# Designing a minibinder for a DUF2459 domain-containing protein

This site asks a binder to cover nonpolar side chains while accommodating the charges and exposed backbone groups around them. It spans helices and loops of a DUF2459 domain-containing protein from unclassified Porticoccaceae, and the starting design is a minibinder of 64 residues. All structures and binding effects here are computed rather than measured.

Target sequence: MIAPMPDPMLYFTNNGLHTHVVMPSRALKALVPDLSQYVGDDAWLQIGWGDADYYGAAKQTLVMGARALLSPTAAILGVRCISDLSADFPKSTRLYPITLDQAAMTAALVLVSRYFKLNRSGRLTLVREKPTGELFFTSIGTYSILNTCNNWTAYILQEAGLKISPKLTIGPGQVERNVRKNGYSSTKI

Starting design: MKFKVGKYKNKNGNDVYIILGYDEENDGYRIVYDPKAIVYKTEEEAEKKRKEFQEEYDRKKKKR

A model of the two together, with the target as the first chain:
């Protein structure tokens, strides 16, 4: 059975500290079937990329954040199930709906799927689950001051067709500004 | 790049098969996307496709 084509929409989110993409759960599970043993029937998945020691830690400290920026570290992929876009985000989080044509949506989904690193047995490696229910898997790439979560998010958006420069991205506000320059607006939650 | 068949369970508990490529830079596998078919229902279909990917990759590598 071929899975139905995904809805051609994703969300960019900015919570002030970290940027994410929010993508259809079914579409990502079709590309990464092993994910099905970890996430249920929720319609959306919030995906973020970051430092394995800081982003995945149960308790973040200022020292950990500074260390992650100054020394290259292993990367981790955070996944949070979203059942209700209006209810499952704090009011401080800004959501930007981004409607894409099918080819652009597929390109973004394929790129994100590759960051779900599969070990030599072809399986995901769950590193941690936070009390909030957010799951953290080993990822690819190296986190540093030159390649942060905001660079990653910009890279996904560029793959989706937005005019944005991932390598020149420093902070979450810069990503958000570029999303607005591409003609997208935040949705009130 | 070495290709292999990955076997997984879908939401309904049925077997599904995907072609994986070994990514030496990251010491791990990643999915191999083909717009015509991403997920295969039988191991036989997946193995046939894996061989096609491997042969094409090996052919292109030799041409370089």
């Amino acid at each position: 059975m071929i899975a139905p084509m995904p809805d051609p929409m994703l969300y960019f989110t900015n919570n002030g500290l970290h940027t994410h993409v929010v993508m259809p759960s079914r579409a990502l599970k079709a590309l990464v079937p092993d994910l099905s043993q970890y996430v249920g029937d929720d319609a959306w998945l919030q995906i973020g990329w970051g430092d394995a020691d800081y982003y995945g830690a149960a308790k973040q400290t200022l020292v950990m954040g500074a260390r992650a920026l100054l020394s290259p570290t292993a990367a981790i992929l955070g996944v949070r199930c979203i059942s209700d876009l209006s209810a499952d985000f704090p009011k401080s989080t800004r959501l930007y709906p981004i409607t894409l044509d099918q080819a652009a949506m597929t390109a973004a989904l394929v790129l994100v799927s590759r960051y779900f690193k599969l070990n030599r047995s072809g399986r995901l490696t769950l590193v941690r689950e936070k009390p909030t229910g957010e799951l953290f898997f080993t990822s690819i790439g190296t986190y540093s001051i030159l390649n942060t979560c905001n660079n990653w998010t910009a890279y996904i958006l560029q793959e989706a067709g937005l005019k944005i420069s991932p390598k020149l991205t420093i902070g979450p506000g810069q990503v958000e500004r570029n999303v607005r320059k591409n003609g997208y607006s935040s949705t009130k939650i | 790049m070495k290709f292999k068949v990955g076997k997984y369970k879908n939401k309904n508990g049925n077997d599904v098969y995907i072609i994986l490529g070994y990514d030496e830079e990251n010491d791990g596998y990643r999915i191999v996307y083909d717009p015509k078919a991403i997920v295969y229902k039988t191991e036989e279909e997946a193995e046939k496709k894996r061989k096609e990917f491997q042969e094409e990759y090996d052919r292109k590598k030799k041409k370089r």

Each mutant is made from, and compared with, the working design, meaning the best design so far. Target residues are labelled as such, and all others belong to the binder.

## The third strand and its flanking loops

If the binder takes on N26W and I31M, its engagement with the target will likely be enhanced. In the loop before the third strand, N26 lies against target I140 and makes a backbone hydrogen bond to target K117. W26 gives up that bond but rests against both residues. On the strand, M31 reaches target V32 and L118, whereas I31 meets target L31.

Nearby, Y33 gains a hydrogen bond to the backbone of target L31, while K4 loses one to the backbone of target R120. Better nonpolar coverage may explain the gain, though this mutant cannot separate the substitutions. Both enter the working design.

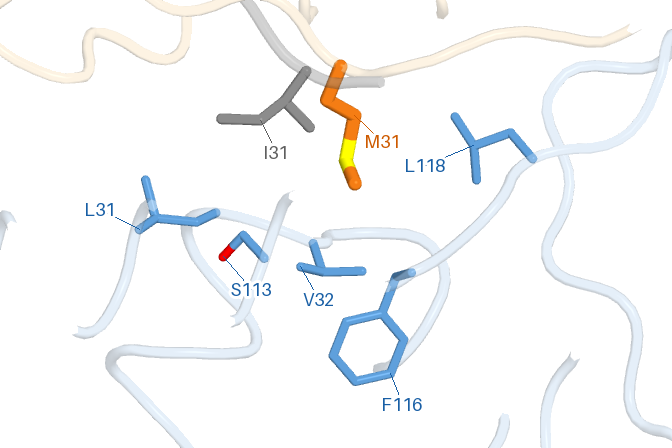
I31M with target L31, V32, S113, F116 and L118; close-ups show the old side chain in gray, the new one in orange and target residues in blue. Only one of the repeated predictions is pictured each time, with dashes for its possible hydrogen bonds; some don't hold up in repeat predictions, and the text doesn't count them.

The Y33H mutant should bind much less avidly than the working design. In the loop after the third strand, histidine keeps tyrosine's hydrogen bond to the backbone of target L31 and its packing against target L31 and V110, but no longer reaches target S113. D27 also loses its packing against target R120. Since L20 and W26 gain contacts at the same time, so large a drop is not readily explained. Y33 stays.

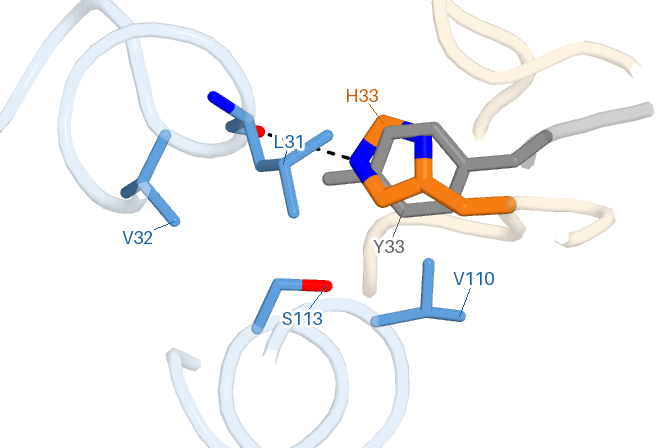
Y33H with target L31, V32, V110 and S113.

## The periphery and the loop at position 26

Y22R with K41D is predicted to reduce affinity sharply. Neither Y22, on the second strand, nor K41, in a loop, has a steady contact with the target, yet the mutant cannot be placed on it reliably. The contacts offer no explanation, although altered charge or folding is possible. Neither substitution is kept.

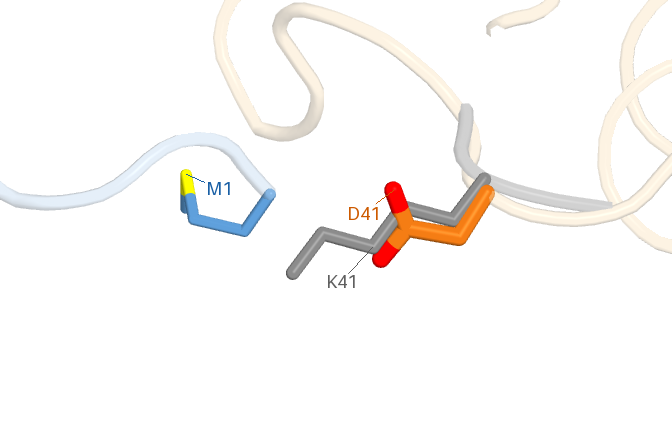
K41D, overlaid on the working design's pose, with target M1.

Following W26N, predicted binding is reduced. Asparagine recovers the backbone hydrogen bond to target K117 and still touches target K117 and I140. The broad indole of tryptophan probably covers the nonpolar parts of those side chains better, which seems to outweigh the bond. This reversal isolates a benefit of W26, which stays.

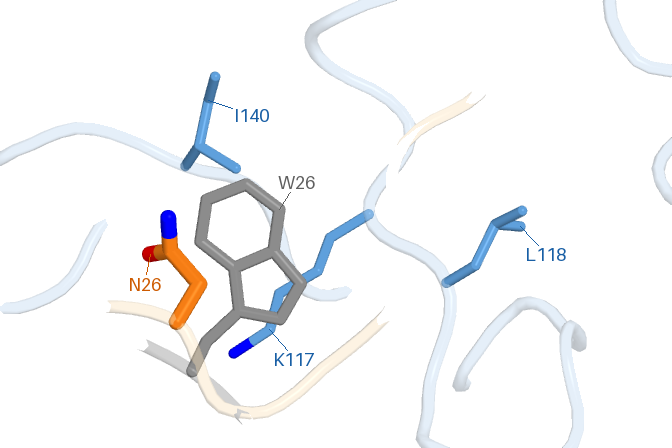
W26N with target K117, L118 and I140.

## The first strand and the salt bridges

If the binder takes on K9R, D27K and P35R, its engagement will likely be severely impaired. K9, on the first strand, only grazes target P33 and S36, and loop residue P35 has no lasting contact. D27, on the third strand, forms a salt bridge with target R120, so lysine would bring like charges together. That is a plausible cause, but the mutant has no dependable pose and the effects cannot be separated. All three are dropped.

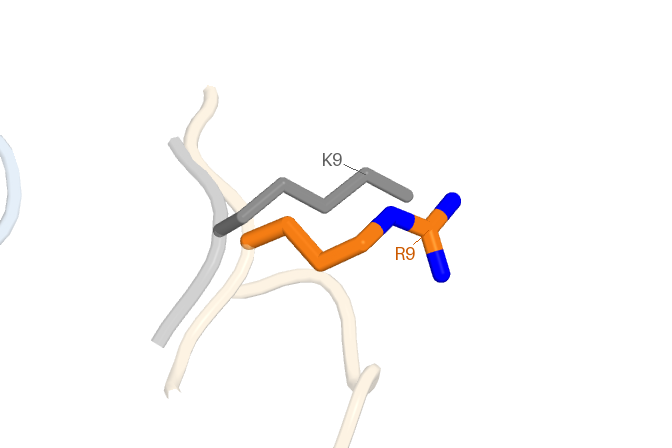
K9R, overlaid on the working design's pose, with no target residue near enough to draw.

The Y8L, K11N and A37W mutant should bind far less avidly than the working design. Y8, on the first strand, lies against target P33, D34 and R123 and hydrogen-bonds to the backbone of target G122. In the loops, K11 pairs with target D41, and A37 brushes target L31, T106 and V110. The substitutions remove a hydroxyl, remove a charge and add bulk, any of which might explain why no clear binding mode emerges. None is retained.

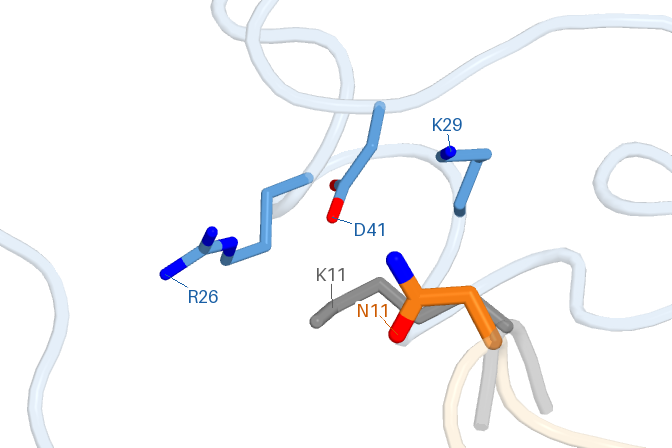
K11N, overlaid on the working design's pose, with target R26, K29 and D41.

For K11Y with I18L, the prediction is a large loss of affinity. Tyrosine cannot reproduce the salt bridge to target D41, and leucine reshapes a second-strand side chain that rests on target P33. The mutant's placement is uncertain, and either change could be responsible. The working design stands.

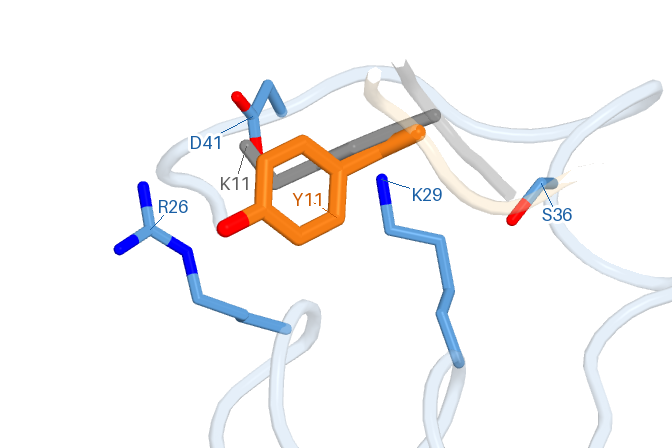
K11Y, overlaid on the working design's pose, with target R26, K29, S36 and D41.

## Backbone contacts and their neighbors

Following K7R, Y29N and M31V, modelled binding is greatly reduced. K7, on the first strand, has only a glancing contact with target R123. On the third strand, Y29 hydrogen-bonds backbone to backbone with target L118 and lies against target L118 and R120, while M31 covers target V32 and L118. Smaller side chains may leave this patch poorly covered, but there is no reliable pose to confirm it. The mutant is set aside.

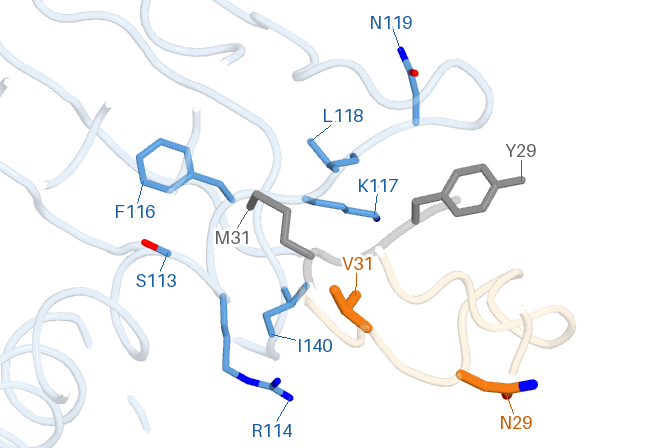
M31V and Y29N, overlaid on the working design's pose, with target S113, R114, F116, K117, L118, N119 and I140.

With Y8E, Y33R and K36H, the binder will likely engage the target much more weakly. Both tyrosines supply packing and a hydrogen bond to target backbone, whereas loop residue K36 only skims target M1. The substitutions would put a negative charge near target D34 and a positive one by the nonpolar target L31 and V110. Either might account for the lack of a convincing complex. Nothing carries forward.

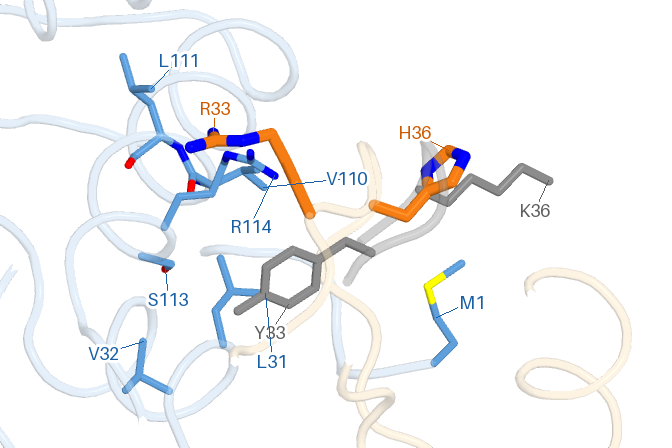
Y33R and K36H, overlaid on the working design's pose, with target residues including M1, L31, V110 and R114.

The Y33V mutant should bind far less tightly than the working design, and it has no well-defined pose. Valine is nonpolar, but it is probably too short to span target L31, V110 and S113, and its side chain cannot hydrogen-bond to the backbone of target L31. Y33 is kept.

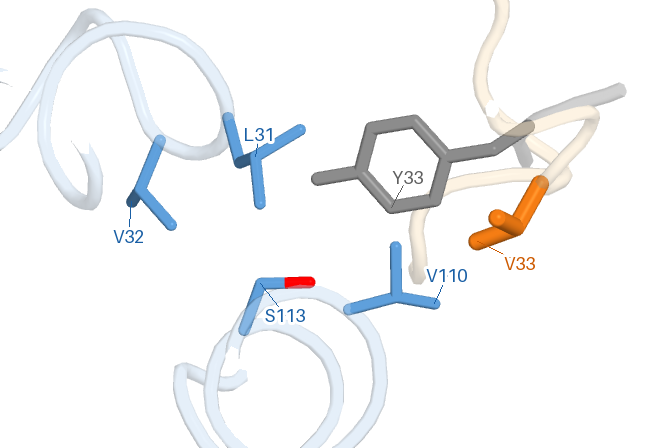
Y33V with target L31, V32, V110 and S113.

D27Y is computed to be strongly affinity-reducing. It removes the carboxylate that pairs with target R120, and the mutant finds no settled position on the target. As the only change, it suggests that the salt bridge matters and that an aromatic ring is a poor replacement. D27 stays.

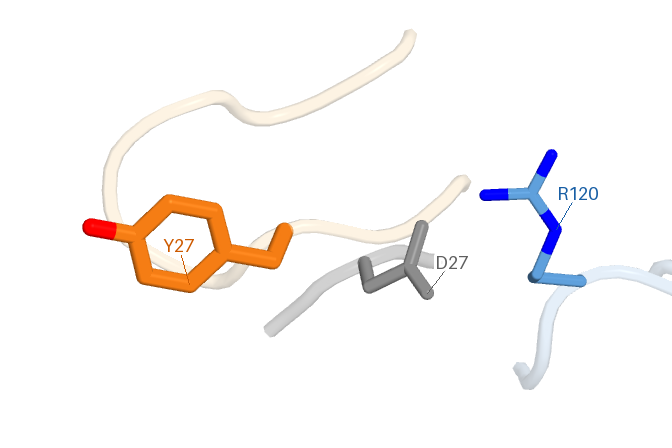
D27Y, overlaid on the working design's pose, with target R120.

Following K11I, Y29L and Y33H, predicted binding is enhanced. I11 trades the salt bridge with target D41 for packing against target R26. L29 retains the backbone bond and packing with target L118 but lets go of target R120. H33 keeps the contacts with target L31 and V110, loses target S113 and adds a backbone hydrogen bond to target R114. Elsewhere, R30 now meets target I140 and A37 meets target L31, while Y8 loses target D34 and V16 loses target P33.

Y33H alone fares much worse and lacks the bond to target R114, so the accompanying substitutions may seat the binder in a way that suits histidine. No single one can take the credit, and all three enter the working design.

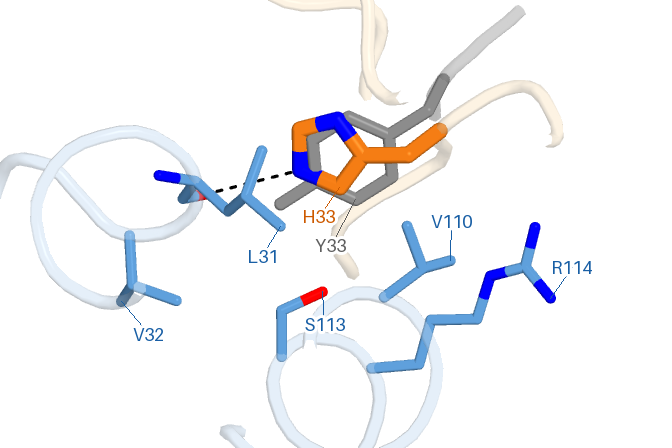
Y33H with target L31, V32, V110, S113 and R114.

If the binder takes on K9Y, D27Y and H33F, its engagement will likely fall steeply. K9 scarcely reaches target P33, but D27Y again removes the salt bridge to target R120, and phenylalanine has no ring donor for the backbone of target L31. Both losses are plausible causes, though the mutant yields no trustworthy pose. It is discarded.

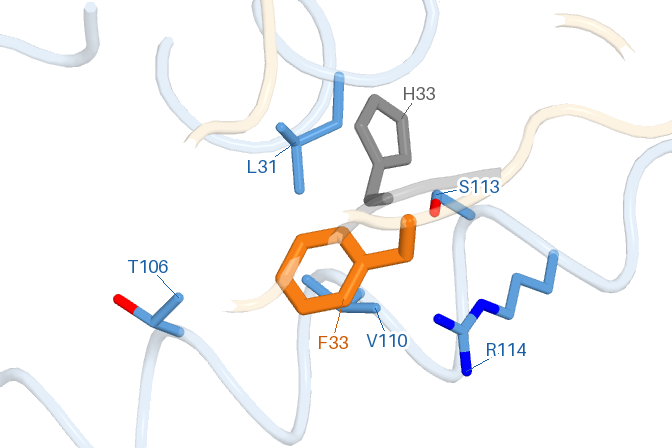
H33F, overlaid on the working design's pose, with target L31, T106, V110, S113 and R114.

## The nonpolar surface around target L31 and L118

The L29V mutant should bind much less avidly than the working design. L29 both packs against target L118 and bonds to its backbone. Valine is shorter and branches closer to the main chain, so it may lack the reach that leucine and tyrosine share. The mutant's binding mode is unresolved, and L29 stays.

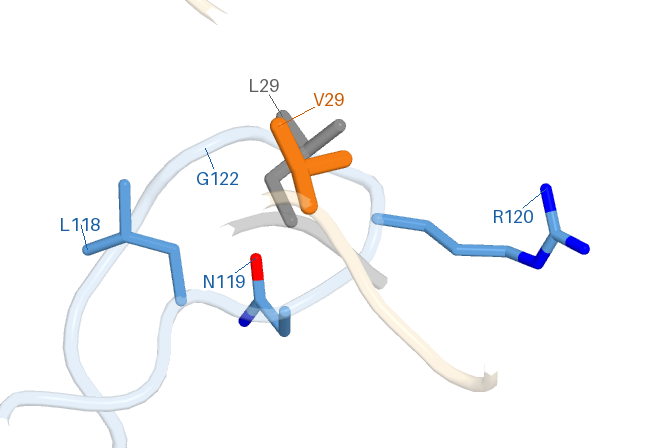
L29V with target L118, N119, R120 and G122.

M31I is predicted to be affinity-enhancing. Isoleucine keeps the packing against target V32 and L118 but loses target S113. Elsewhere, Y8 regains target D34, V16 regains target P33 and L20 meets target L118. The more compact, less flexible side chain may let the neighboring strands settle closer. I31, the starting residue, returns to the working design.

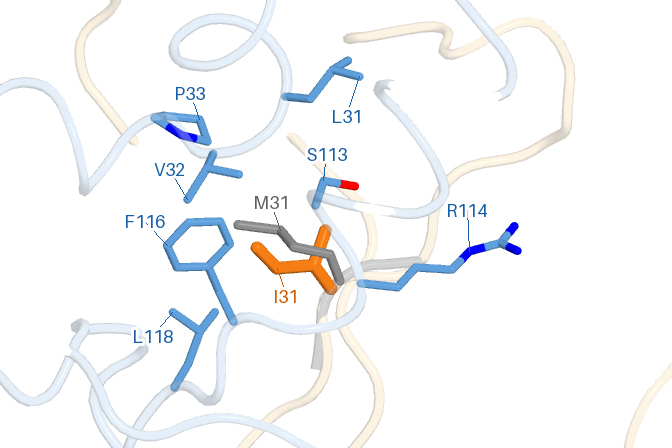
M31I with target L31, V32, P33, S113, R114, F116 and L118.

Following H33W, binding is expected to weaken greatly. Tryptophan still touches target L31 and V110 but loses the hydrogen bonds to target L31 and R114. L20, R30 and A37 also lose their packing against target L118, I140 and L31, respectively, suggesting that the larger ring displaces the binder. H33 is retained.

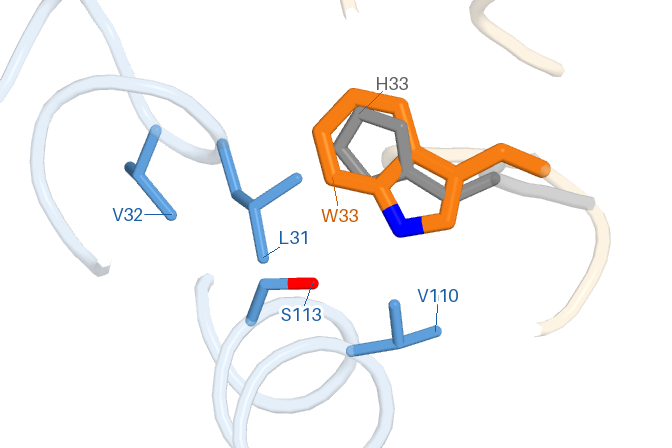
H33W with target L31, V32, V110 and S113.

## The whole interface

The best design overall carries K11I, N26W, Y29L and Y33H. It is predicted to bind far better than the starting design, and its interface is modelled with confidence.

Final design: MKFKVGKYKNINGNDVYIILGYDEEWDGLRIVHDPKAIVYKTEEEAEKKRKEFQEEYDRKKKKR

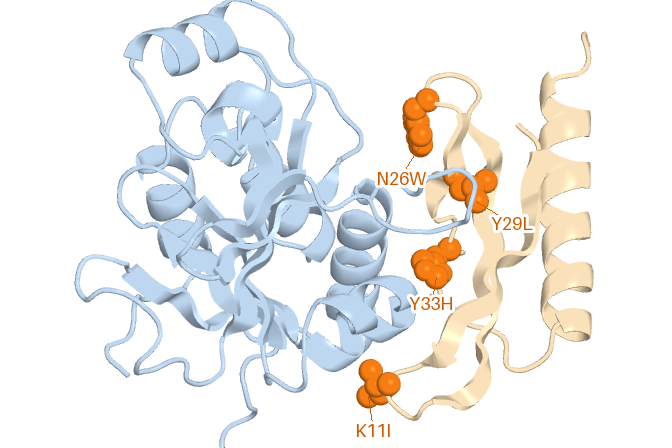
The final complex, with the target in pale blue, the binder in pale orange and side chains that differ from the start as orange spheres.

The predictions favor a third strand that bonds backbone to backbone with target L118, with nonpolar L20, L29 and I31 around that target residue. They also favor a broad aromatic at position 26 against target K117 and I140, and aspartate at 27 opposite target R120. Position 33 is best served by a medium-sized ring that can hydrogen-bond to the backbone of target L31: tyrosine, or histidine when accompanied by I11 and L29.

Y8, V16 and I18 cover target P33, Y8 bonds to the backbone of target G122, and I11 lies against target R26 and K29, although none of these positions is tested alone. The predictions argue against valine at 29 or 33, tryptophan at 33, asparagine at 26 and losing the negative charge at 27.